# Reading the interface between a minibinder and a DinB family protein

A phenylalanine projected from one helix of the target, a DinB family protein, and side chains from neighbouring strands of an 84-residue minibinder gathered around its ring. The structures described here were predicted, and the effect of each edit was judged from those predictions rather than measured.

Target sequence: MNVREYYTYLSAAREQLWNYLRALPAADLDRDLIESGDRFHSIKDLLLHTTDVEDHWVHFIARGENLQSDGRFKHDWVKPQAGQYELSWIIDYGRTVSQQTQAFLDSEPDLDRSIKLIQDDPASDTVTLDQLMWNVMTHEVRHTAQIALMVRQLGHTPPWSDYLRFARPQATASEGLDDPELEDSEEAETEQS

Starting binder sequence: MTKEEYEEIKRLGKEFKERMKDKGVKLVLEFNKNAVKVTLMEAGDDKSLRKVLMAFRVDLDDPEKIEEVKEALEEFEEWVKENF

Predicted structure:
Amino acid sequence: MNVREYYTYLSAAREQLWNYLRALPAADLDRDLIESGDRFHSIKDLLLHTTDVEDHWVHFIARGENLQSDGRFKHDWVKPQAGQYELSWIIDYGRTVSQQTQAFLDSEPDLDRSIKLIQDDPASDTVTLDQLMWNVMTHEVRHTAQIALMVRQLGHTPPWSDYLRFARPQATASEGLDDPELEDSEEAETEQS
Amino acid sequence: MTKEEYEEIKRLGKEFKERMKDKGVKLVLEFNKNAVKVTLMEAGDDKSLRKVLMAFRVDLDDPEKIEEVKEALEEFEEWVKENF
Repeated sequence: MNVREYYTYLSAAREQLWNYLRALPAADLDRDLIESGDRFHSIKDLLLHTTDVEDHWVHFIARGENLQSDGRFKHDWVKPQAGQYELSWIIDYGRTVSQQTQAFLDSEPDLDRSIKLIQDDPASDTVTLDQLMWNVMTHEVRHTAQIALMVRQLGHTPPWSDYLRFARPQATASEGLDDPELEDSEEAETEQS
Repeated sequence: MTKEEYEEIKRLGKEFKERMKDKGVKLVLEFNKNAVKVTLMEAGDDKSLRKVLMAFRVDLDDPEKIEEVKEALEEFEEWVKENF
């Protein structure tokens, strides 16, 4: 599976997650659930962080673009900053970044292109664009797993986002087997894990 | 951005790095054709990615770009003073 195919899956799973989160209480989205020395304590913190990482690597570094119209929105990462933004704003930023990433991948860039990780460090390592994209995509998978855990800690059921939910042929009769209406119970959810 | 403006931004960064030497932080300047990203990170022993503490983007078409970089570095110094 190549970068573009996997990003298509992530984009679809991300849209499902965004739509789900819109239905949650605003206070739950801002609630501090991670108590470690980590910078990201809430669902909104992780959402904004995930988009920022994609924007940085794919657009700022690899494409030479600046998708942030306000250059100051992230200058205070050591304090939770996502609480000052509405969820709709965070999602709109994410959609802008995602649409630009999809357009970039659809242009079939040279995935073997070398990219320096830290520009002003002469000793910095380089990676390929392929490696950079996989780093960005796997980073999102990790943080989406954290968000799913936080959703459960708040007493909610996160959406089913496994690859097979998005990759299965639509023409098969099995499309309904993982339908939330049929798999609403905790036993059915446990059986799937 | 002119060569002189580029060199001034680099000079400001160098001065910051000297003032903040041994404070447990690292300054990173990253340029593309449209913006400079000014990033404060935790210091470490290797070349790997570090925990970002603060970050700031300045548009290179902004006539106030030098002052914006100075302001970002001042905010970084204030934060380091409070936390380190």

That phenylalanine was target F60, which shared its helix with H56, W57 and I61. Binder N32, K37 and R57 all rested against it, while the binder's first strand also ran beside the target loop carrying I118, Q119 and D120. Each mutant was made from, and compared with, the best design so far, called the incumbent. All edits refer to binder positions.

## The sheet facing the target

The edit A55->S altered the third strand, where alanine only grazed target H75 and W77. In silico, the mutant was about level with the starting design, which remained the incumbent. Serine brushed target F73, K74 and H75 just as lightly, so its hydroxyl apparently added little.

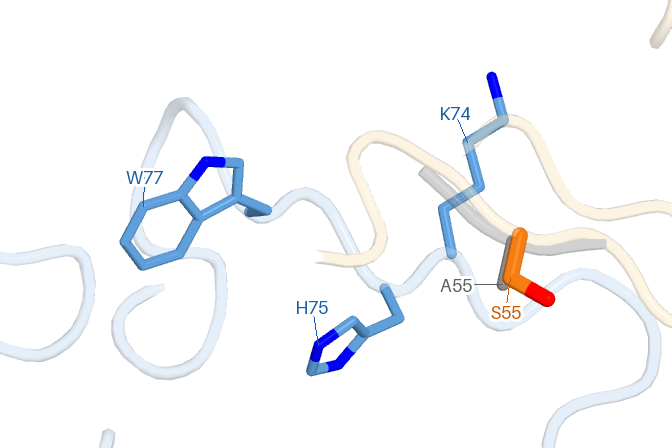
A55->S beside target K74, H75 and W77, with the old side chain in gray, the new one in orange and target residues in blue. The close-ups each come from a single predicted structure, whose polar contacts are dashed; the text goes by what most predictions agree on, which may be fewer bonds.

On the first strand, E30->F replaced a glutamate that made glancing contact with target H56, F60, I61, L117 and Q119. This mutant outperformed the incumbent in silico and took its place. The ring settled against target H56, W57, I61 and I118, a largely nonpolar patch that probably suited it better than a carboxylate, which is costly to remove from water. The gain came despite the loss of salt bridges from binder K17 and K26 to target D120 and D121.

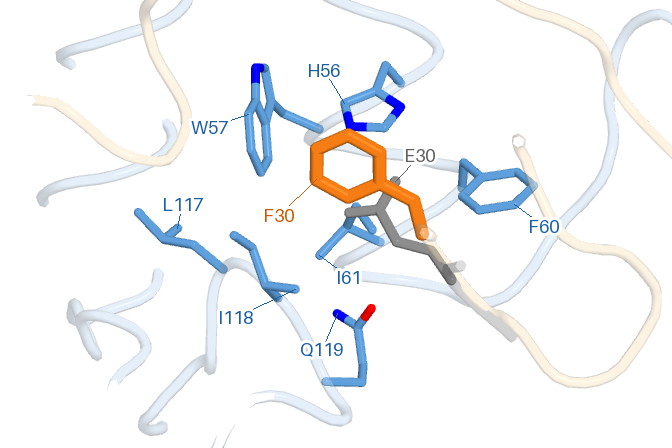
E30->F among target H56, W57, F60, I61 and I118.

## The loop, second helix and third strand

L49->K changed a loop leucine that had no consistent target partner in the incumbent. The mutant underperformed in silico, and leucine stayed. Lysine found no partner either, while binder F30 lost touch with target W57 and binder R57 lost its hydrogen bond to the backbone of target D70. The contacts offered no clear explanation at the edited position itself.

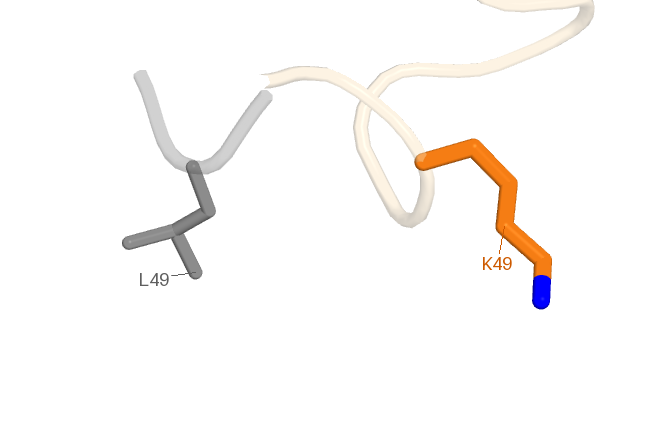
L49->K, with the old binder laid onto the new pose and no target residue near enough to draw.

In the second helix, E75->Y replaced a glutamate with no lasting hold on the target. The computed result was essentially a tie, so the edit was dropped. Tyrosine also stayed unengaged. Binder F30 again parted from target W57, which suggested that this contact alone mattered little.

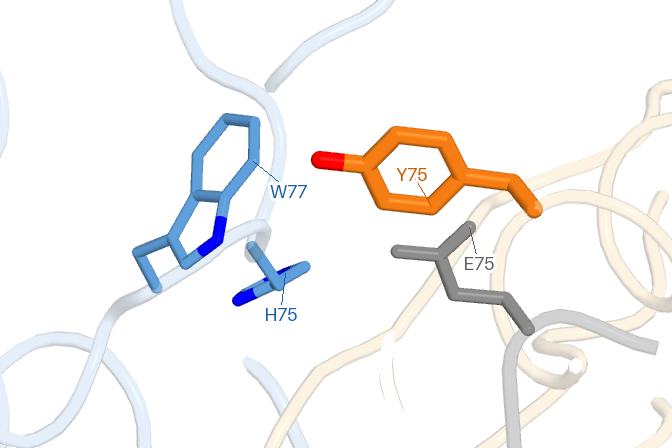
E75->Y with target H75 and W77.

A55->S was next made alongside F30, where the alanine lay at the edge of target K74. The mutant roughly matched the incumbent in silico and was set aside. Residue 55 now formed a hydrogen bond with target H75, but it ran from backbone to backbone and made no use of the hydroxyl.

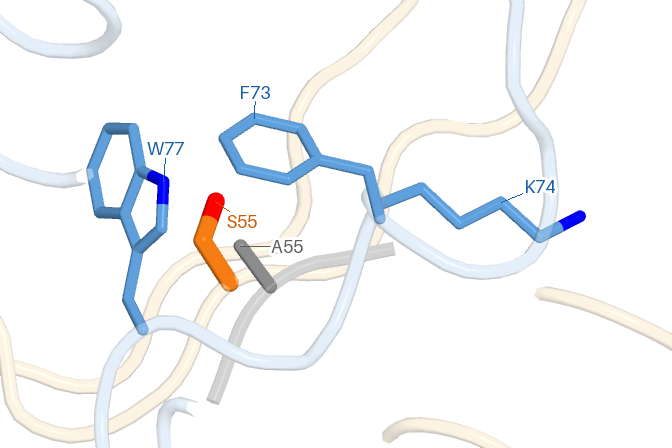
A55->S near target F73, K74 and W77.

E75->S put a small polar residue in place of the unengaged helix glutamate. In silico it made no appreciable difference, and the incumbent stood. Serine, like tyrosine, made no steady contact, so this position probably lay outside the working interface.

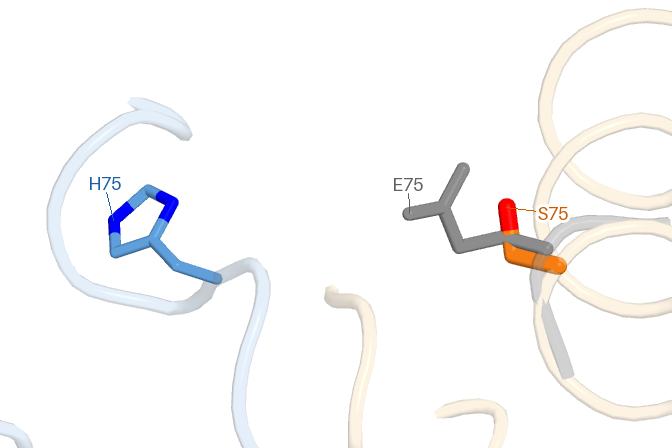
E75->S with target H75.

## The strands around target F60

F31->L changed a first-strand phenylalanine that leaned on target D120. The mutant underperformed the incumbent in silico, so F31 was kept. The leucine's backbone hydrogen-bonded to target Q119, and binder N34 and D59 gained bonds to target G64 and N66, respectively. Added hydrogen bonds thus did not guarantee a better prediction; the larger ring may have helped seat the strand.

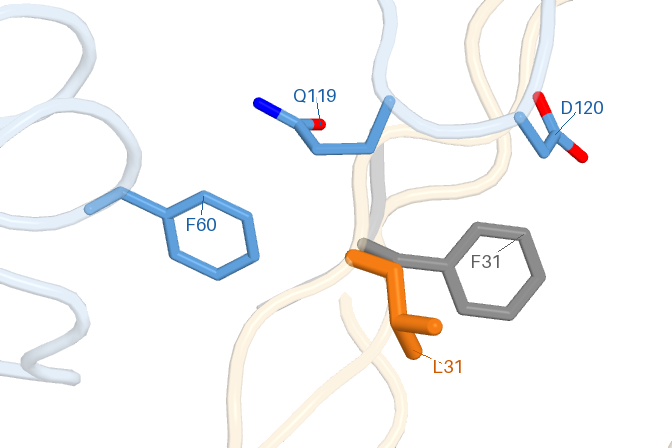
F31->L beside target F60, Q119 and D120.

Next along the strand, N32->T replaced an asparagine that hydrogen-bonded to the backbone of target F60 and E65 and lay against F60 and G64. It underperformed by a wide margin in silico and was discarded. Threonine preserved the packing but not the hydrogen bonds. Its short, branched side chain probably could not reach the backbone groups that the asparagine amide had bridged.

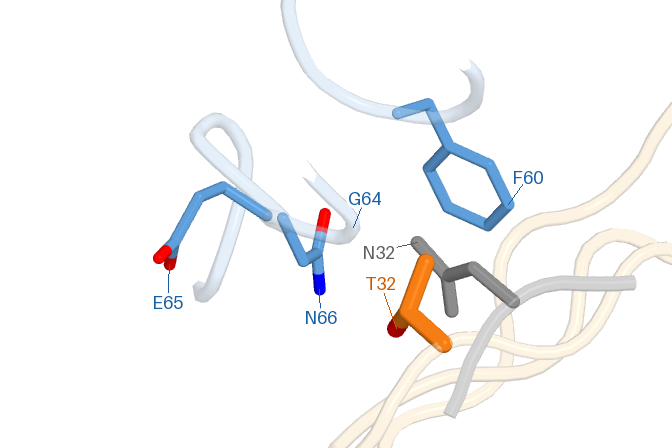
N32->T among target F60, G64, E65 and N66.

F30->L exchanged the ring lying on target H56, W57, I61 and I118 for a smaller aliphatic group. The incumbent outperformed this mutant in silico and was retained. Of those partners, leucine held only I118. Hydrophobicity alone seemed insufficient, and spanning the patch from target helix to loop likely took the breadth of a ring.

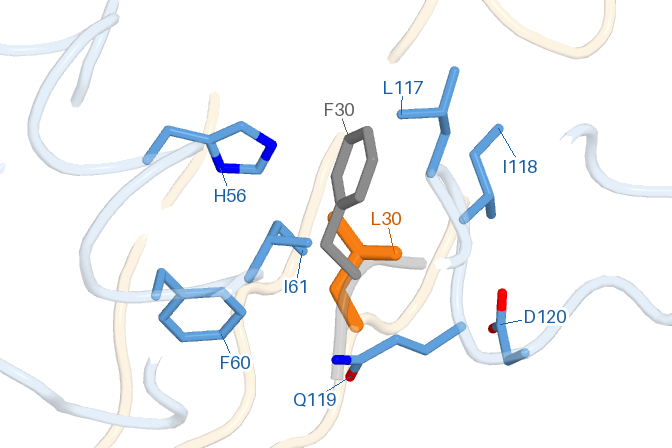
F30->L with target H56, F60, I61 and I118.

On the third strand, R57->L removed an arginine that rested on target Q68 and hydrogen-bonded to the backbone of Q68 and D70. In silico the mutant outperformed the incumbent, and L57 was carried forward with F30. Leucine gave up those bonds and nestled against target F60 and Q68. Covering the aromatic ring with a compact nonpolar group may have been worth more than polar bonds from a long, flexible side chain.

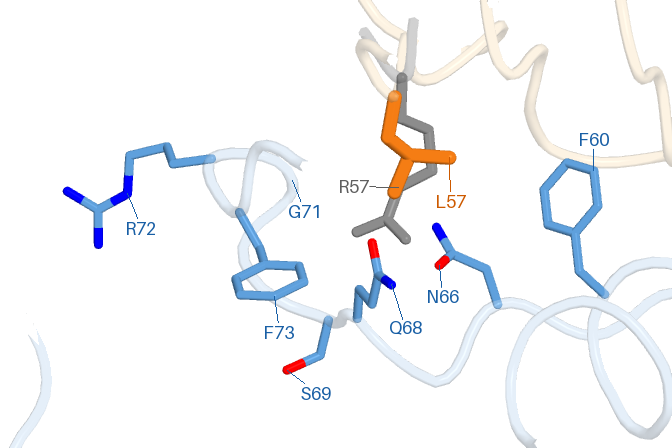
R57->L near target F60, N66, Q68 and F73.

With L57 in place, A55->S replaced an alanine that skimmed target K74 and H75. The mutant and incumbent came out about even in silico, leaving alanine in the design. Serine lay against target H75 and again bonded to it through the backbone, but the closer contact apparently brought no net benefit.

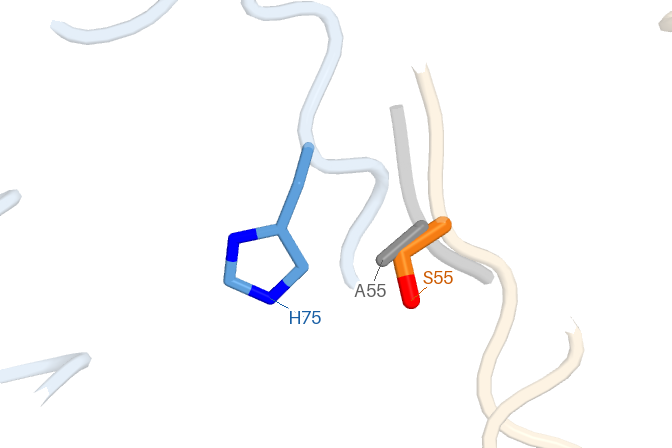
A55->S beside target H75.

F30->Q/L57->F changed both the phenylalanine touching target H56, I61 and I118 and the leucine touching target F60 and Q68. The pair underperformed heavily in silico, and neither edit was kept. Binder Q30 met only target F60, while binder F57 lay on target F60 and F73. Vacating the nonpolar patch was a plausible cause, although a penalty from the bulkier residue 57 could not be separated from it.

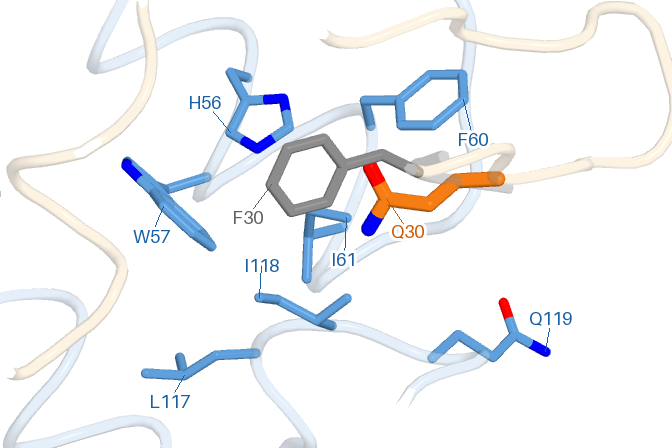
F30->Q among target H56, W57, F60, I61 and I118.

## The binder loop and the surrounding interface

K47->V/R50->D edited two loop residues: a lysine in marginal contact with target A123 and D125, and an arginine without a regular partner. This mutant outperformed the incumbent in silico, and both edits were carried forward. Valine tucked against target W57, L117 and I118. Aspartate hydrogen-bonded to target H49, H139 and H143 and formed a salt bridge with target R142. Between them, binder L49 gained packing against target V53 and H56.

Both new side chains appeared well matched, with valine on a nonpolar surface and the carboxylate among hydrogen-bond donors and a positive charge. Because they arrived together, the gain could not be assigned to either alone.

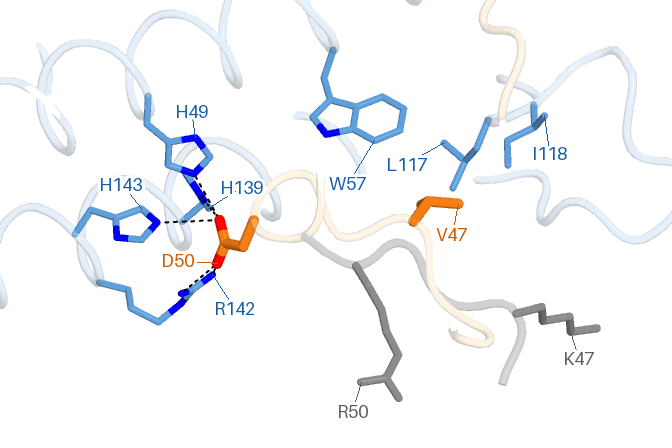
K47->V/R50->D with target H49, W57, L117, I118, H139, R142 and H143, the old binder laid onto the new pose.

F30->D/W79->Y replaced the ring on target H56, I61 and I118, along with a second-helix tryptophan that had no stable target contact. In silico the combination underperformed, and the incumbent held. Aspartate retained only target I61, and tyrosine remained unengaged. A short, charged group on the nonpolar patch was the likelier cause, in line with the other residues tried at position 30, though W79->Y may have contributed.

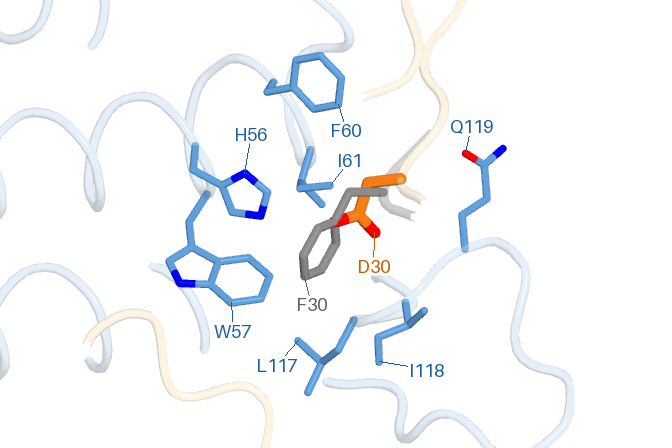
F30->D with target H56, W57, F60, I61 and I118.

A55->S/E68->Q altered an alanine lightly touching target F73, H75 and D76 and a second-helix glutamate just reaching target K74. The mutant performed on a par with the incumbent in silico and was not adopted. Serine only brushed target H75, D76 and W77, and glutamine had no persistent partner, suggesting that both positions were peripheral.

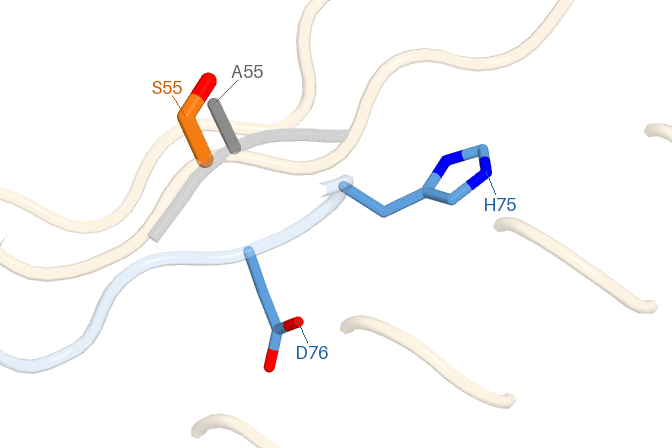
A55->S near target H75 and D76.

D50->I put a branched hydrocarbon in place of the aspartate engaged with target H49, H139, R142 and H143. The mutant underperformed drastically in silico, and D50 stayed. The binder could no longer be placed on the target with confidence, so no new contacts could be trusted. Presumably isoleucine both forfeited the polar network and sat poorly among the histidines.

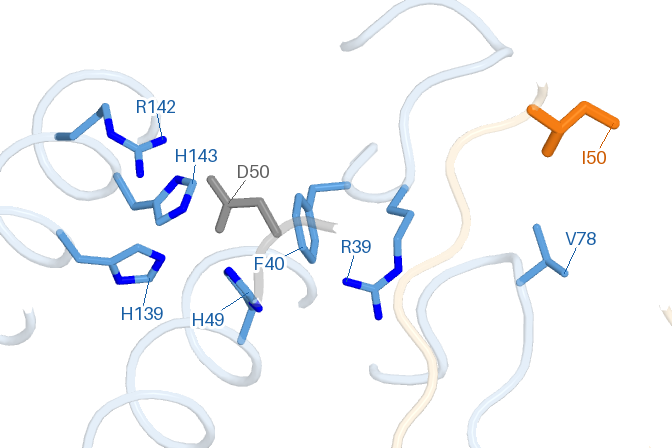
D50->I, laid onto the earlier design's pose, with target R39, H49, H139, R142 and H143.

## The interface as a whole

The best design carried E30->F/K47->V/R50->D/R57->L. It far outperformed the starting binder in silico, and its interface was predicted with confidence.

Final binder sequence: MTKEEYEEIKRLGKEFKERMKDKGVKLVLFFNKNAVKVTLMEAGDDVSLDKVLMAFLVDLDDPEKIEEVKEALEEFEEWVKENF

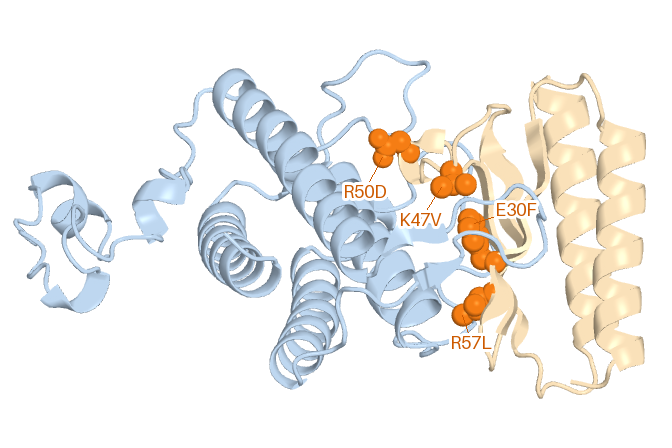
The whole final complex, with the target in pale blue, the binder in pale orange and side chains that differ from the start as orange spheres.

Against this target, the predictions favored nonpolar cover for the surface around target W57, F60, I61 and I118. On the binder, that meant an aromatic ring at position 30 and leucine rather than arginine at 57, accompanied by V47 and L49 in the loop. They also favored precisely matched polar groups: asparagine at 32 for the backbone of target F60 and E65, and aspartate at 50 for the target's histidine cluster and R142. Phenylalanine was preferred to leucine at 31.

The predictions argued against smaller or polar residues at binder position 30, threonine at 32, lysine at 49 and isoleucine at 50. The edits tried at 55, 68 and 75 made little difference, so the predicted gains lay where a side chain could properly reach the target and match its chemistry.